Antibody Fv variants against a cytoplasmic protein

The starting design was an antibody Fv modelled against a mostly helical surface of its target, a cytoplasmic protein.

Target sequence: MLEIFKKLIGDKKEYRMMMARVAALSEDYQFVFKKIQNYMWNFSTGNGMDMLHIQYELIDLFEAGAAEGRQVLDITGEDVASFADELVANAKTYVSKYREDLNESIMKKLRKK

Starting design: VH: QVQLQESGPGLVKPSETLSLTCTVSGFSYSRIYLHWVRQAPGKGLEWLGVILSNGVRKYNTPFTSRLTISVDTSKNQFSLKLSSVTAADTAVYYCARKTSRNTFHWGQGTLVTVSS VL: EIVLTQSPDFQSVTPKEKVTITCRASQSVLSSLHWYQQKPDQSPKLLIKHANTLESGIPSRFSGSGSGTDFTLTINSLEAEDAATYYCQQGTLLSATFGQGTKLEIK

Here is the predicted structure of the unmutated complex.
């Protein structure tokens, strides 16, 4: 986790600041955040930038809910896996780029003499 | 296809409350992130705030004292109220839904003029 | 909190020329930077999403690049109908910030 984060943004300070935002939430929010984070990593083998983006989105949502005194399940609903799947779908950009890179590299070679 | 329709009075007197409604139809998601954005004549786009369909909301800092955004989930109707308006609040007001890629799908906008 | 600064504010351009518009974020937004075109009396229209992905139906003369804090919108071979104001936008599900806009006019 830290090694991947370091490679993506290259700033240990930014990672600590992100996790400090999570640590400022209630224990229930922190628990669900970690469970969702683990779920996403086990489920996805994709782009780490998409995963980092999803973590910022999740933190924003949880902070907004906490600021209004809402419980974490009020934000996620009881089907937490469906909520997490929606966040992944919303941030999924690596598949499009990977598909474009595949097509472009093949076309560059096969169209080049 | 998601449809967004703003409605409300086109003219509001100074010191009164500007009130708008956005009706969302054709929605396939369980969650709607409904944003309000305005544009004064000849000026840029200014983000006002957002409401999630469960009522969670966040306002742009300059508007926190005057702005109320609300939702009636039974009607998929979102409302904006901006209190104590002045001529500076004259603008085209848009409702806009955040899409699955964190971009906006915009309504057509409605001009609100603040004038005596 | 995050400020997007576009450059230039205004540009008068000749058809068929290449146009470059920049957007700088005060903090990293990773690749979450989008470009819109707005013509008079119209809603903004999405051109480029996530820095470099062309929206369906947008002509291929439009392209985007960049990540982190520095982003570029490019129009290769400008058309007359491309006269408009262009905005960059960043944000999450619960936030949005727009650049101040870049107005393009035809000479």
């Amino acid at each position: 986790m830290l090694e991947i984060f370091k490679k993506l943004i290259g700033d240990k300070k930014e990672y600590r600041m992100m996790m400090a935002r999570v640590a400022a939430l209630s224990e229930d929010y922190q628990f669900v955040f970690k469970k969702i984070q683990n779920y996403m990593w086990n489920f996805s083998t994709g782009n780490g930038m998409d995963m980092l983006h999803i973590q910022y989105e999740l933190i924003d949502l949880f902070e907004a809910g906490a600021a209004e005194g809402r419980q974490v399940l009020d934000i996620t609903g009881e089907d937490v896996a469906s909520f997490a799947d929606e966040l992944v779908a919303n941030a999924k950009t690596y598949v499009s780029k990977y598909r474009e890179d595949l097509n472009e590299s093949i076309m560059k070679k096969l169209r080049k003499k | 296809q998601v449809q967004l329709q703003e409605s409300g009075p086109g003219l509001v007197k100074p010191s009164e409350t500007l009130s708008l409604t956005c009706t969302v139809s054709g929605f396939s998601y369980s969650r709607i992130y409904l944003h309000w954005v305005r544009q004064a004549p000849g000026k840029g786009l200014e983000w006002l705030g957002v409401i999630l369909s469960n009522g969670v909301r966040k306002y742009n800092t300059p508007f926190t004292s005057r702005l109320t955004i609300s939702v009636d989930t039974s009607k998929n109707q979102f409302s904006l109220k901006l209190s104590s308006v002045t001529a500076a609040d004259t603008a085209v007001y848009y409702c806009a839904r955040k899409t699955s890629r964190n971009t906006f799908h915009w309504g057509q906008g409605t001009l609100v003029t603040v004038s005596s | 909190e995050i400020v997007l600064t576009q450059s230039p504010d205004f540009q008068s351009v000749t058809p068929k020329e290449k146009v470059t518009i920049t957007c700088r974020a005060s903090q990293s937004v990773l690749s979450s930077l989008h470009w819109y075109q707005q013509k008079p009396d119209q809603s903004p229209k999405l051109l480029i999403k996530h820095a470099n992905t062309l929206e369906s139906g947008i002509p291929s003369r439009f392209s985007g690049s960049g990540s982190g804090t520095d982003f570029t919108l490019t129009i290769n071979s400008l058309e007359a109908e491309d006269a408009a104001t262009y905005y960059c936008q960043q944000g999450t599900l619960l936030s949005a910030t727009f650049g101040q806009g870049t107005k393009l006019e035809i000479k």

All structures and binding effects here were predicted by computation, and none was measured. Numbering runs sequentially along each chain rather than following an antibody scheme.

Heavy-chain CDR-H1 lay against target L61, T76, F83 and E86, CDR-H2 against target A64, E68, R70 and D74, and CDR-H3 against target H53, E57 and N90. The light-chain loops met target residues from M49 to L61, as well as T93. Each mutant was made from the best design so far, called the template, and compared with it.

Mutant 1 changed light-chain L to H at position 30 and H to V at position 50. The leucine had packed against target M49, L52 and Y56, and the histidine against target T93. Predicted binding was stronger, and this became the template. Light-chain H30 kept only target M49, while V50 still met target T93, which gained a hydrogen bond from heavy-chain R101. That bond may have helped.

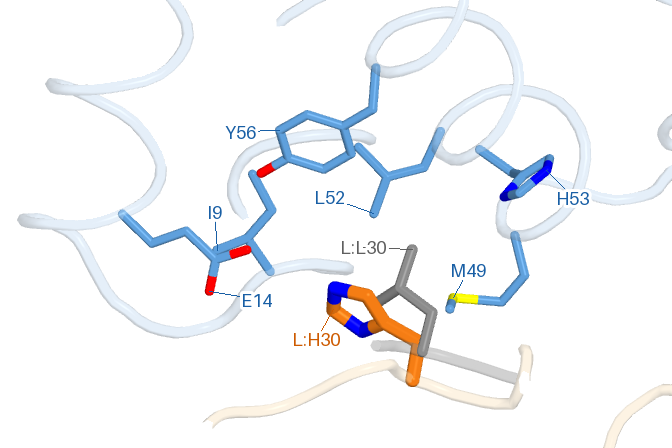
Light-chain L to H at position 30 near target M49, L52 and Y56, with the old side chain gray, the new one orange and target residues blue. Here and below, any dashes link polar atoms that lie close in one sampled model; a bond that most other predictions lack is treated as absent in the text.

Mutant 2 changed heavy-chain Y to M at position 33 and S to L at position 100. The tyrosine had rested on target L61, and the serine had grazed target A89 and N90. The result was a large predicted loss. The Fv could not be placed reliably, so contacts offered no explanation.

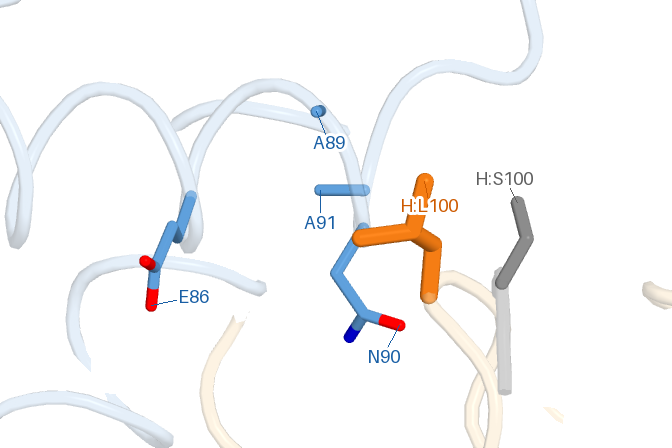
Heavy-chain S to L at position 100, overlaid on the template's pose near target A89 and N90.

Mutant 3 combined heavy-chain R to G at position 31 with light-chain L to V at position 94. The arginine had formed a salt bridge with target E86, packed against F83 and hydrogen-bonded to the T76 backbone. The leucine had touched target D60 and L61. Predicted binding was much weaker, with no dependable pose. Shortening both side chains may have removed too much contact.

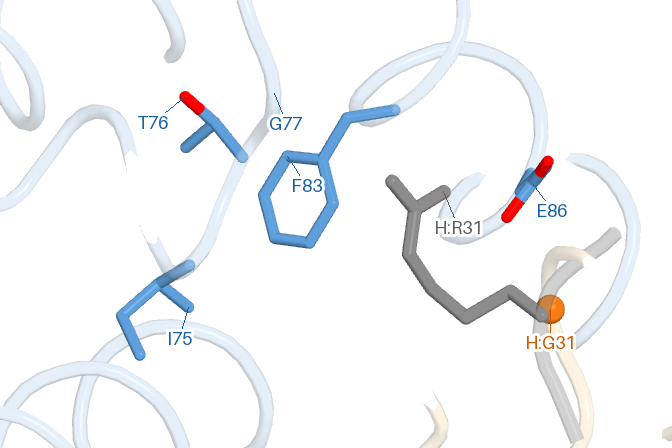
Heavy-chain R to G at position 31, overlaid on the template's pose near target T76, F83 and E86.

Mutant 4 changed heavy-chain G to Q at position 55 and V to T at position 56. The glycine had brushed target E68 and R70, and the valine had packed against target A64 and R70. This was expected to be a weaker binder. The glutamine's backbone hydrogen-bonded to target R70, but the threonine kept only A64. A hydroxyl may suit that packing site less well than a methyl group.

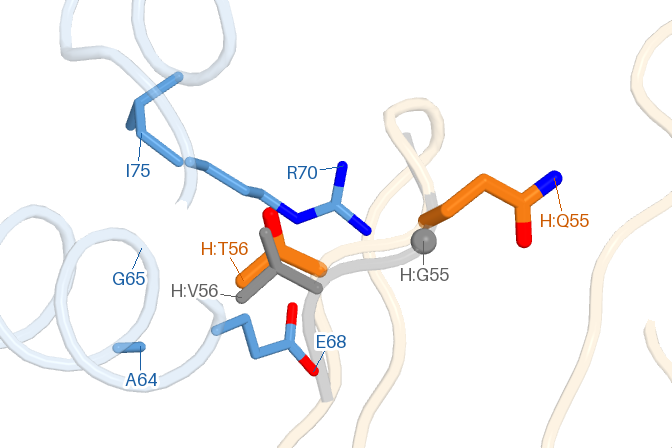
Heavy-chain G to Q at position 55 and V to T at position 56, near target A64, E68 and R70.

Mutant 5 paired heavy-chain S to G at position 100 with light-chain L to F at position 93. The serine had lightly touched target A89 and N90, while the leucine had met target E57 through packing and a backbone hydrogen bond. A large predicted loss followed, and the pose was uncertain. Added loop flexibility or the bulky ring could have been responsible.

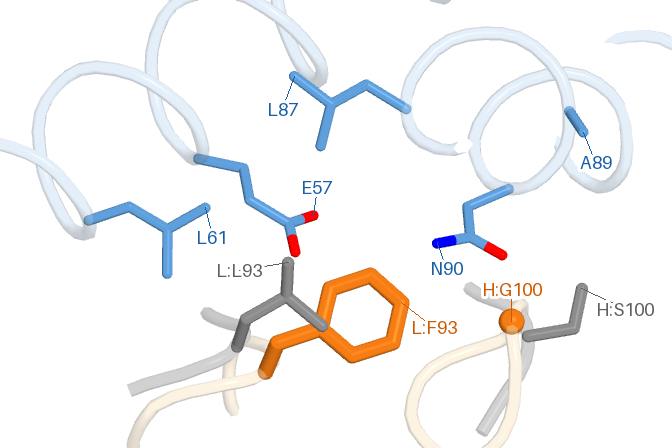
Light-chain L to F at position 93 and heavy-chain S to G at position 100, with target E57, L61, A89 and N90.

Mutant 6 carried heavy-chain R to S at position 31 and light-chain L to H at position 93. The arginine had engaged target T76, F83 and E86, and the leucine target E57. A predicted gain made this the template. The serine hydrogen-bonded to target E86, while the histidine packed against target Y56 and D60 and hydrogen-bonded to D60. The Fv shifted, bringing heavy-chain Y33 onto target E57 and heavy-chain L52 onto target L61, at the cost of hydrogen bonds from heavy-chain N54, R57 and R101. The histidine and the new seating may have outweighed the lost contacts.

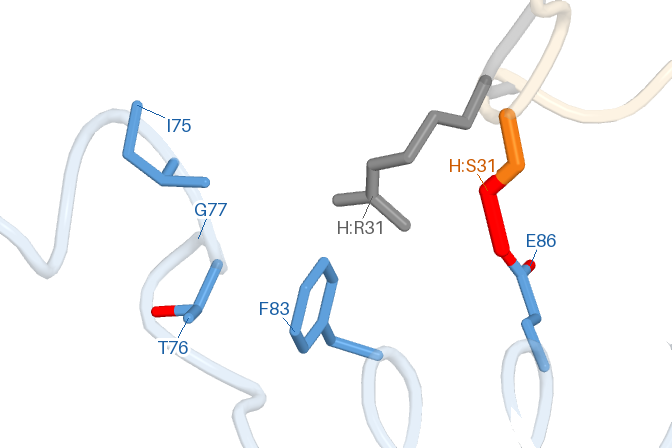
Heavy-chain R to S at position 31, near target T76, F83 and E86.

Mutant 7 changed heavy-chain Y to F at position 29 and V to E at position 56. The tyrosine had scarcely reached target E86, and the valine had sat against target A64 and I75. Predicted binding was far weaker. No reliable pose emerged, but a charge against those nonpolar residues was plausibly costly.

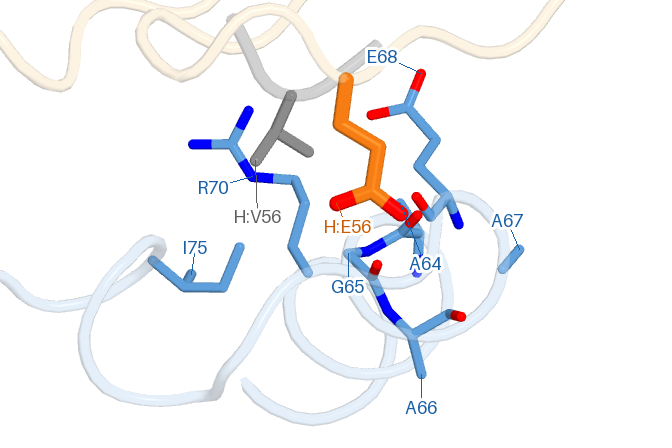
Heavy-chain V to E at position 56, overlaid on the template's pose near target A64, E68 and I75.

Mutant 8 changed heavy-chain R to F at position 57 and R to S at position 101. The first arginine had formed a salt bridge with target E68. The second had formed one with target D50, packed against H53, A91 and T93, and shared a backbone hydrogen bond with N90. The mutant was expected to be a much weaker binder, and its placement was unresolved. Removing two charge pairs was a likely cause.

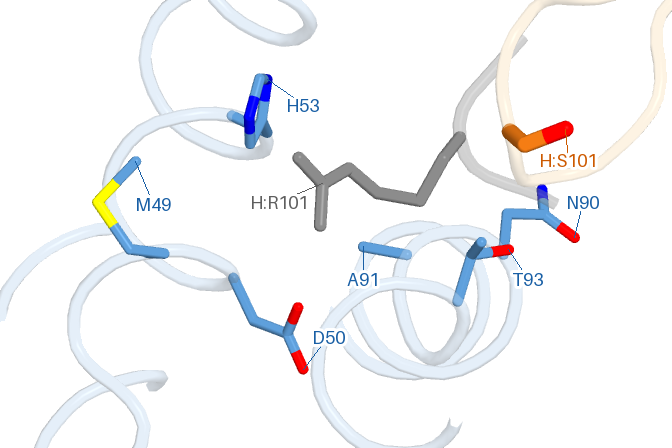
Heavy-chain R to S at position 101, near target D50, H53 and T93.

Mutant 9 changed heavy-chain S to R at position 31 and K to Q at position 98. The serine had hydrogen-bonded to target E86, and the lysine had formed a salt bridge with target E57. Predicted binding was stronger, and both edits entered the template. The arginine regained target T76, F83 and the E86 salt bridge. Heavy-chain Q98 and N102 both hydrogen-bonded to target E57, and N102 also packed against target H53, although light-chain H30 lost target M49. Either the arginine's reach or the rearranged polar contacts could explain the gain.

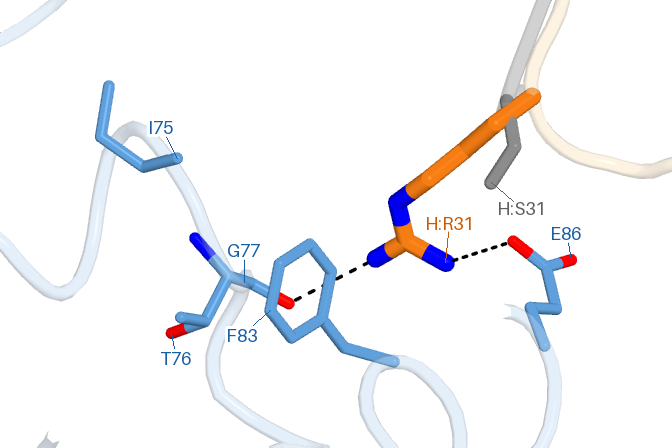
Heavy-chain S to R at position 31, near target T76, F83 and E86.

Mutant 10 changed heavy-chain R to V at position 31 and R to S at position 101. These arginines had paired with target E86 and D50, respectively. The predicted loss was large, leaving no trustworthy pose. Short, neutral side chains probably could replace neither the salt bridges nor the surrounding packing.

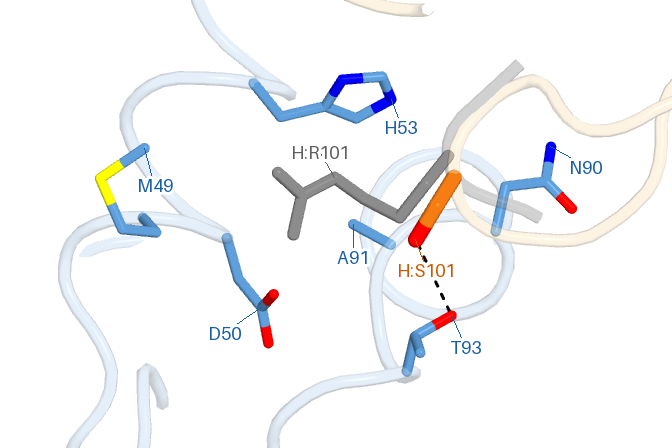
Heavy-chain R to S at position 101, beside target D50, H53 and A91.

Mutant 11 changed heavy-chain G to R at position 55 and S to T at position 100. The glycine's backbone had hydrogen-bonded to target R70, and the serine had skimmed target N90. Predicted binding was weaker. The backbone bond survived, and the threonine made only glancing contacts. Light-chain H30 regained target M49, but heavy-chain V56 lost target R70, and heavy-chain Q98 and N102 lost their bonds to target E57. These indirect losses may have been the cost.

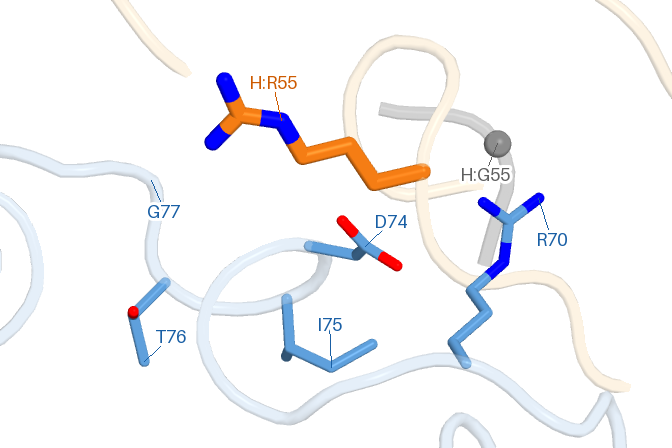
Heavy-chain G to R at position 55, near target R70, D74 and I75.

Mutant 12 changed heavy-chain V to W at position 56 and N to L at position 102. The valine had contacted target A64 and R70, and the asparagine target H53 and E57. This gave a large predicted loss and no settled pose. Tryptophan may have been too big, and leucine's side chain could not hydrogen-bond to target E57.

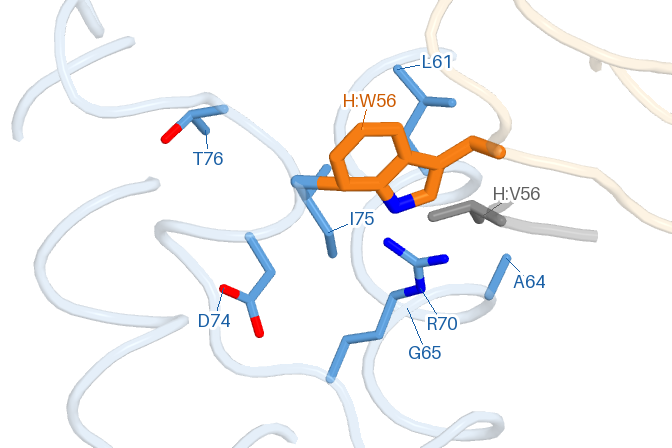
Heavy-chain V to W at position 56, near target A64, R70 and I75.

Mutant 13 combined heavy-chain R to D at position 101 with light-chain H to I at position 30. The arginine had paired with target D50, while the histidine had packed against target I9 and L52 and hydrogen-bonded to E14. It was expected to be a far weaker binder. Its position on the target was unclear, though repulsion from target D50 was a plausible factor.

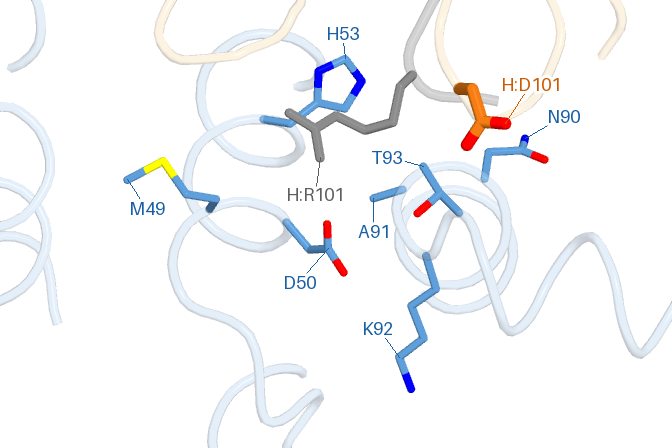
Heavy-chain R to D at position 101, overlaid on the template's pose near target D50, H53 and T93.

Mutant 14 paired heavy-chain R to D at position 101 with light-chain G to L at position 91. The arginine had reached target D50 and H53, and the glycine had just grazed that same histidine. Predicted binding was much weaker, without a credible pose. Crowding by the leucine may have compounded the charge reversal.

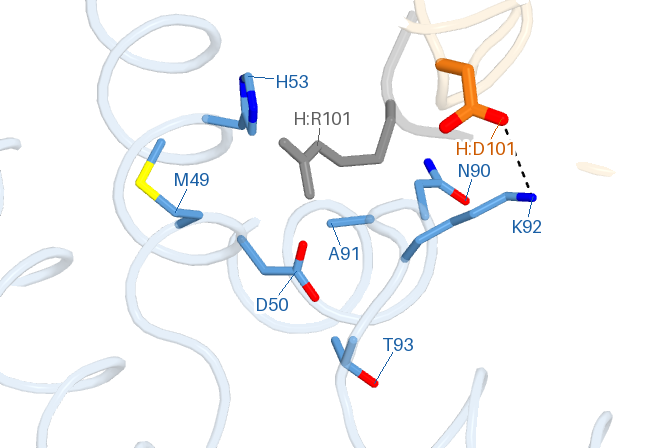
Heavy-chain R to D at position 101, near target D50, H53 and N90.

Mutant 15 changed heavy-chain Y to L at position 29 and R to D at position 101. The tyrosine had made no consistent target contact, whereas the arginine had engaged target D50, H53, N90, A91 and T93. The outcome was a large predicted loss. The leucine likewise made no steady contact, and the aspartate held only target T93. Light-chain packing changed, and heavy-chain Q98 and N102 lost their bonds to target E57. Losing the arginine was the likeliest cause, although that edit was never tested alone.

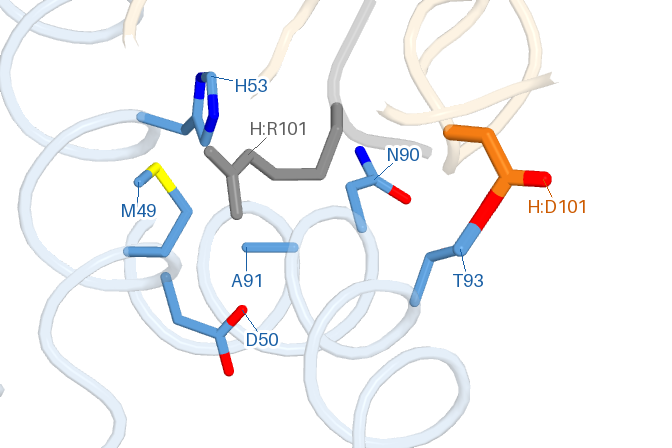
Heavy-chain R to D at position 101, beside target D50, A91 and T93.

Mutant 9 was the best design overall, with predicted binding far stronger than the start and a moderately confident modelled interface. It differed from the start in carrying heavy-chain Q98 and light-chain H30, V50 and H93.

Final design: VH: QVQLQESGPGLVKPSETLSLTCTVSGFSYSRIYLHWVRQAPGKGLEWLGVILSNGVRKYNTPFTSRLTISVDTSKNQFSLKLSSVTAADTAVYYCARQTSRNTFHWGQGTLVTVSS VL: EIVLTQSPDFQSVTPKEKVTITCRASQSVHSSLHWYQQKPDQSPKLLIKVANTLESGIPSRFSGSGSGTDFTLTINSLEAEDAATYYCQQGTHLSATFGQGTKLEIK

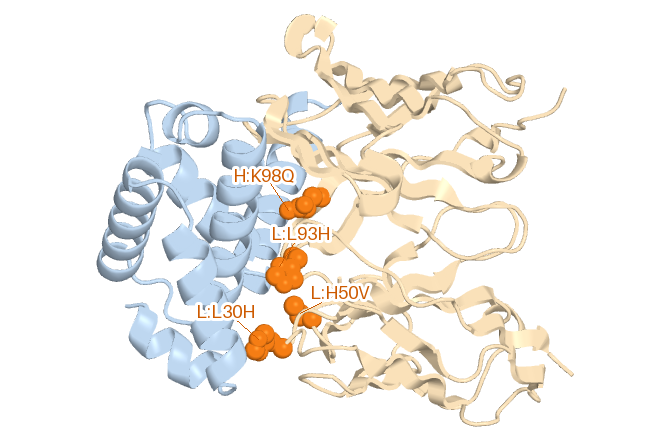
The final complex, with the target pale blue, the binder pale orange and side chains that differ from the start as orange spheres.

Because edits came in pairs, preferences at single positions remained inferences. The predictions favored heavy-chain arginines at positions 31, 57 and 101, facing target E86, E68 and D50, although serine at 31 also appeared in a mutant with a predicted gain. They favored neutral hydrogen-bond donors around target E57, supplied by heavy-chain Y33, Q98 and N102, and nonpolar packing by heavy-chain L52 and V56 against target L61 and A64. Light-chain histidines at 30 and 93 suited sites that mixed packing with an acidic partner, target E14 and D60, while light-chain V50 covered target T93. The predictions disfavored mutants that shortened heavy-chain R101 or reversed its charge, put a polar, charged or bulky residue at heavy-chain position 56, or replaced the small heavy-chain G55 or S100.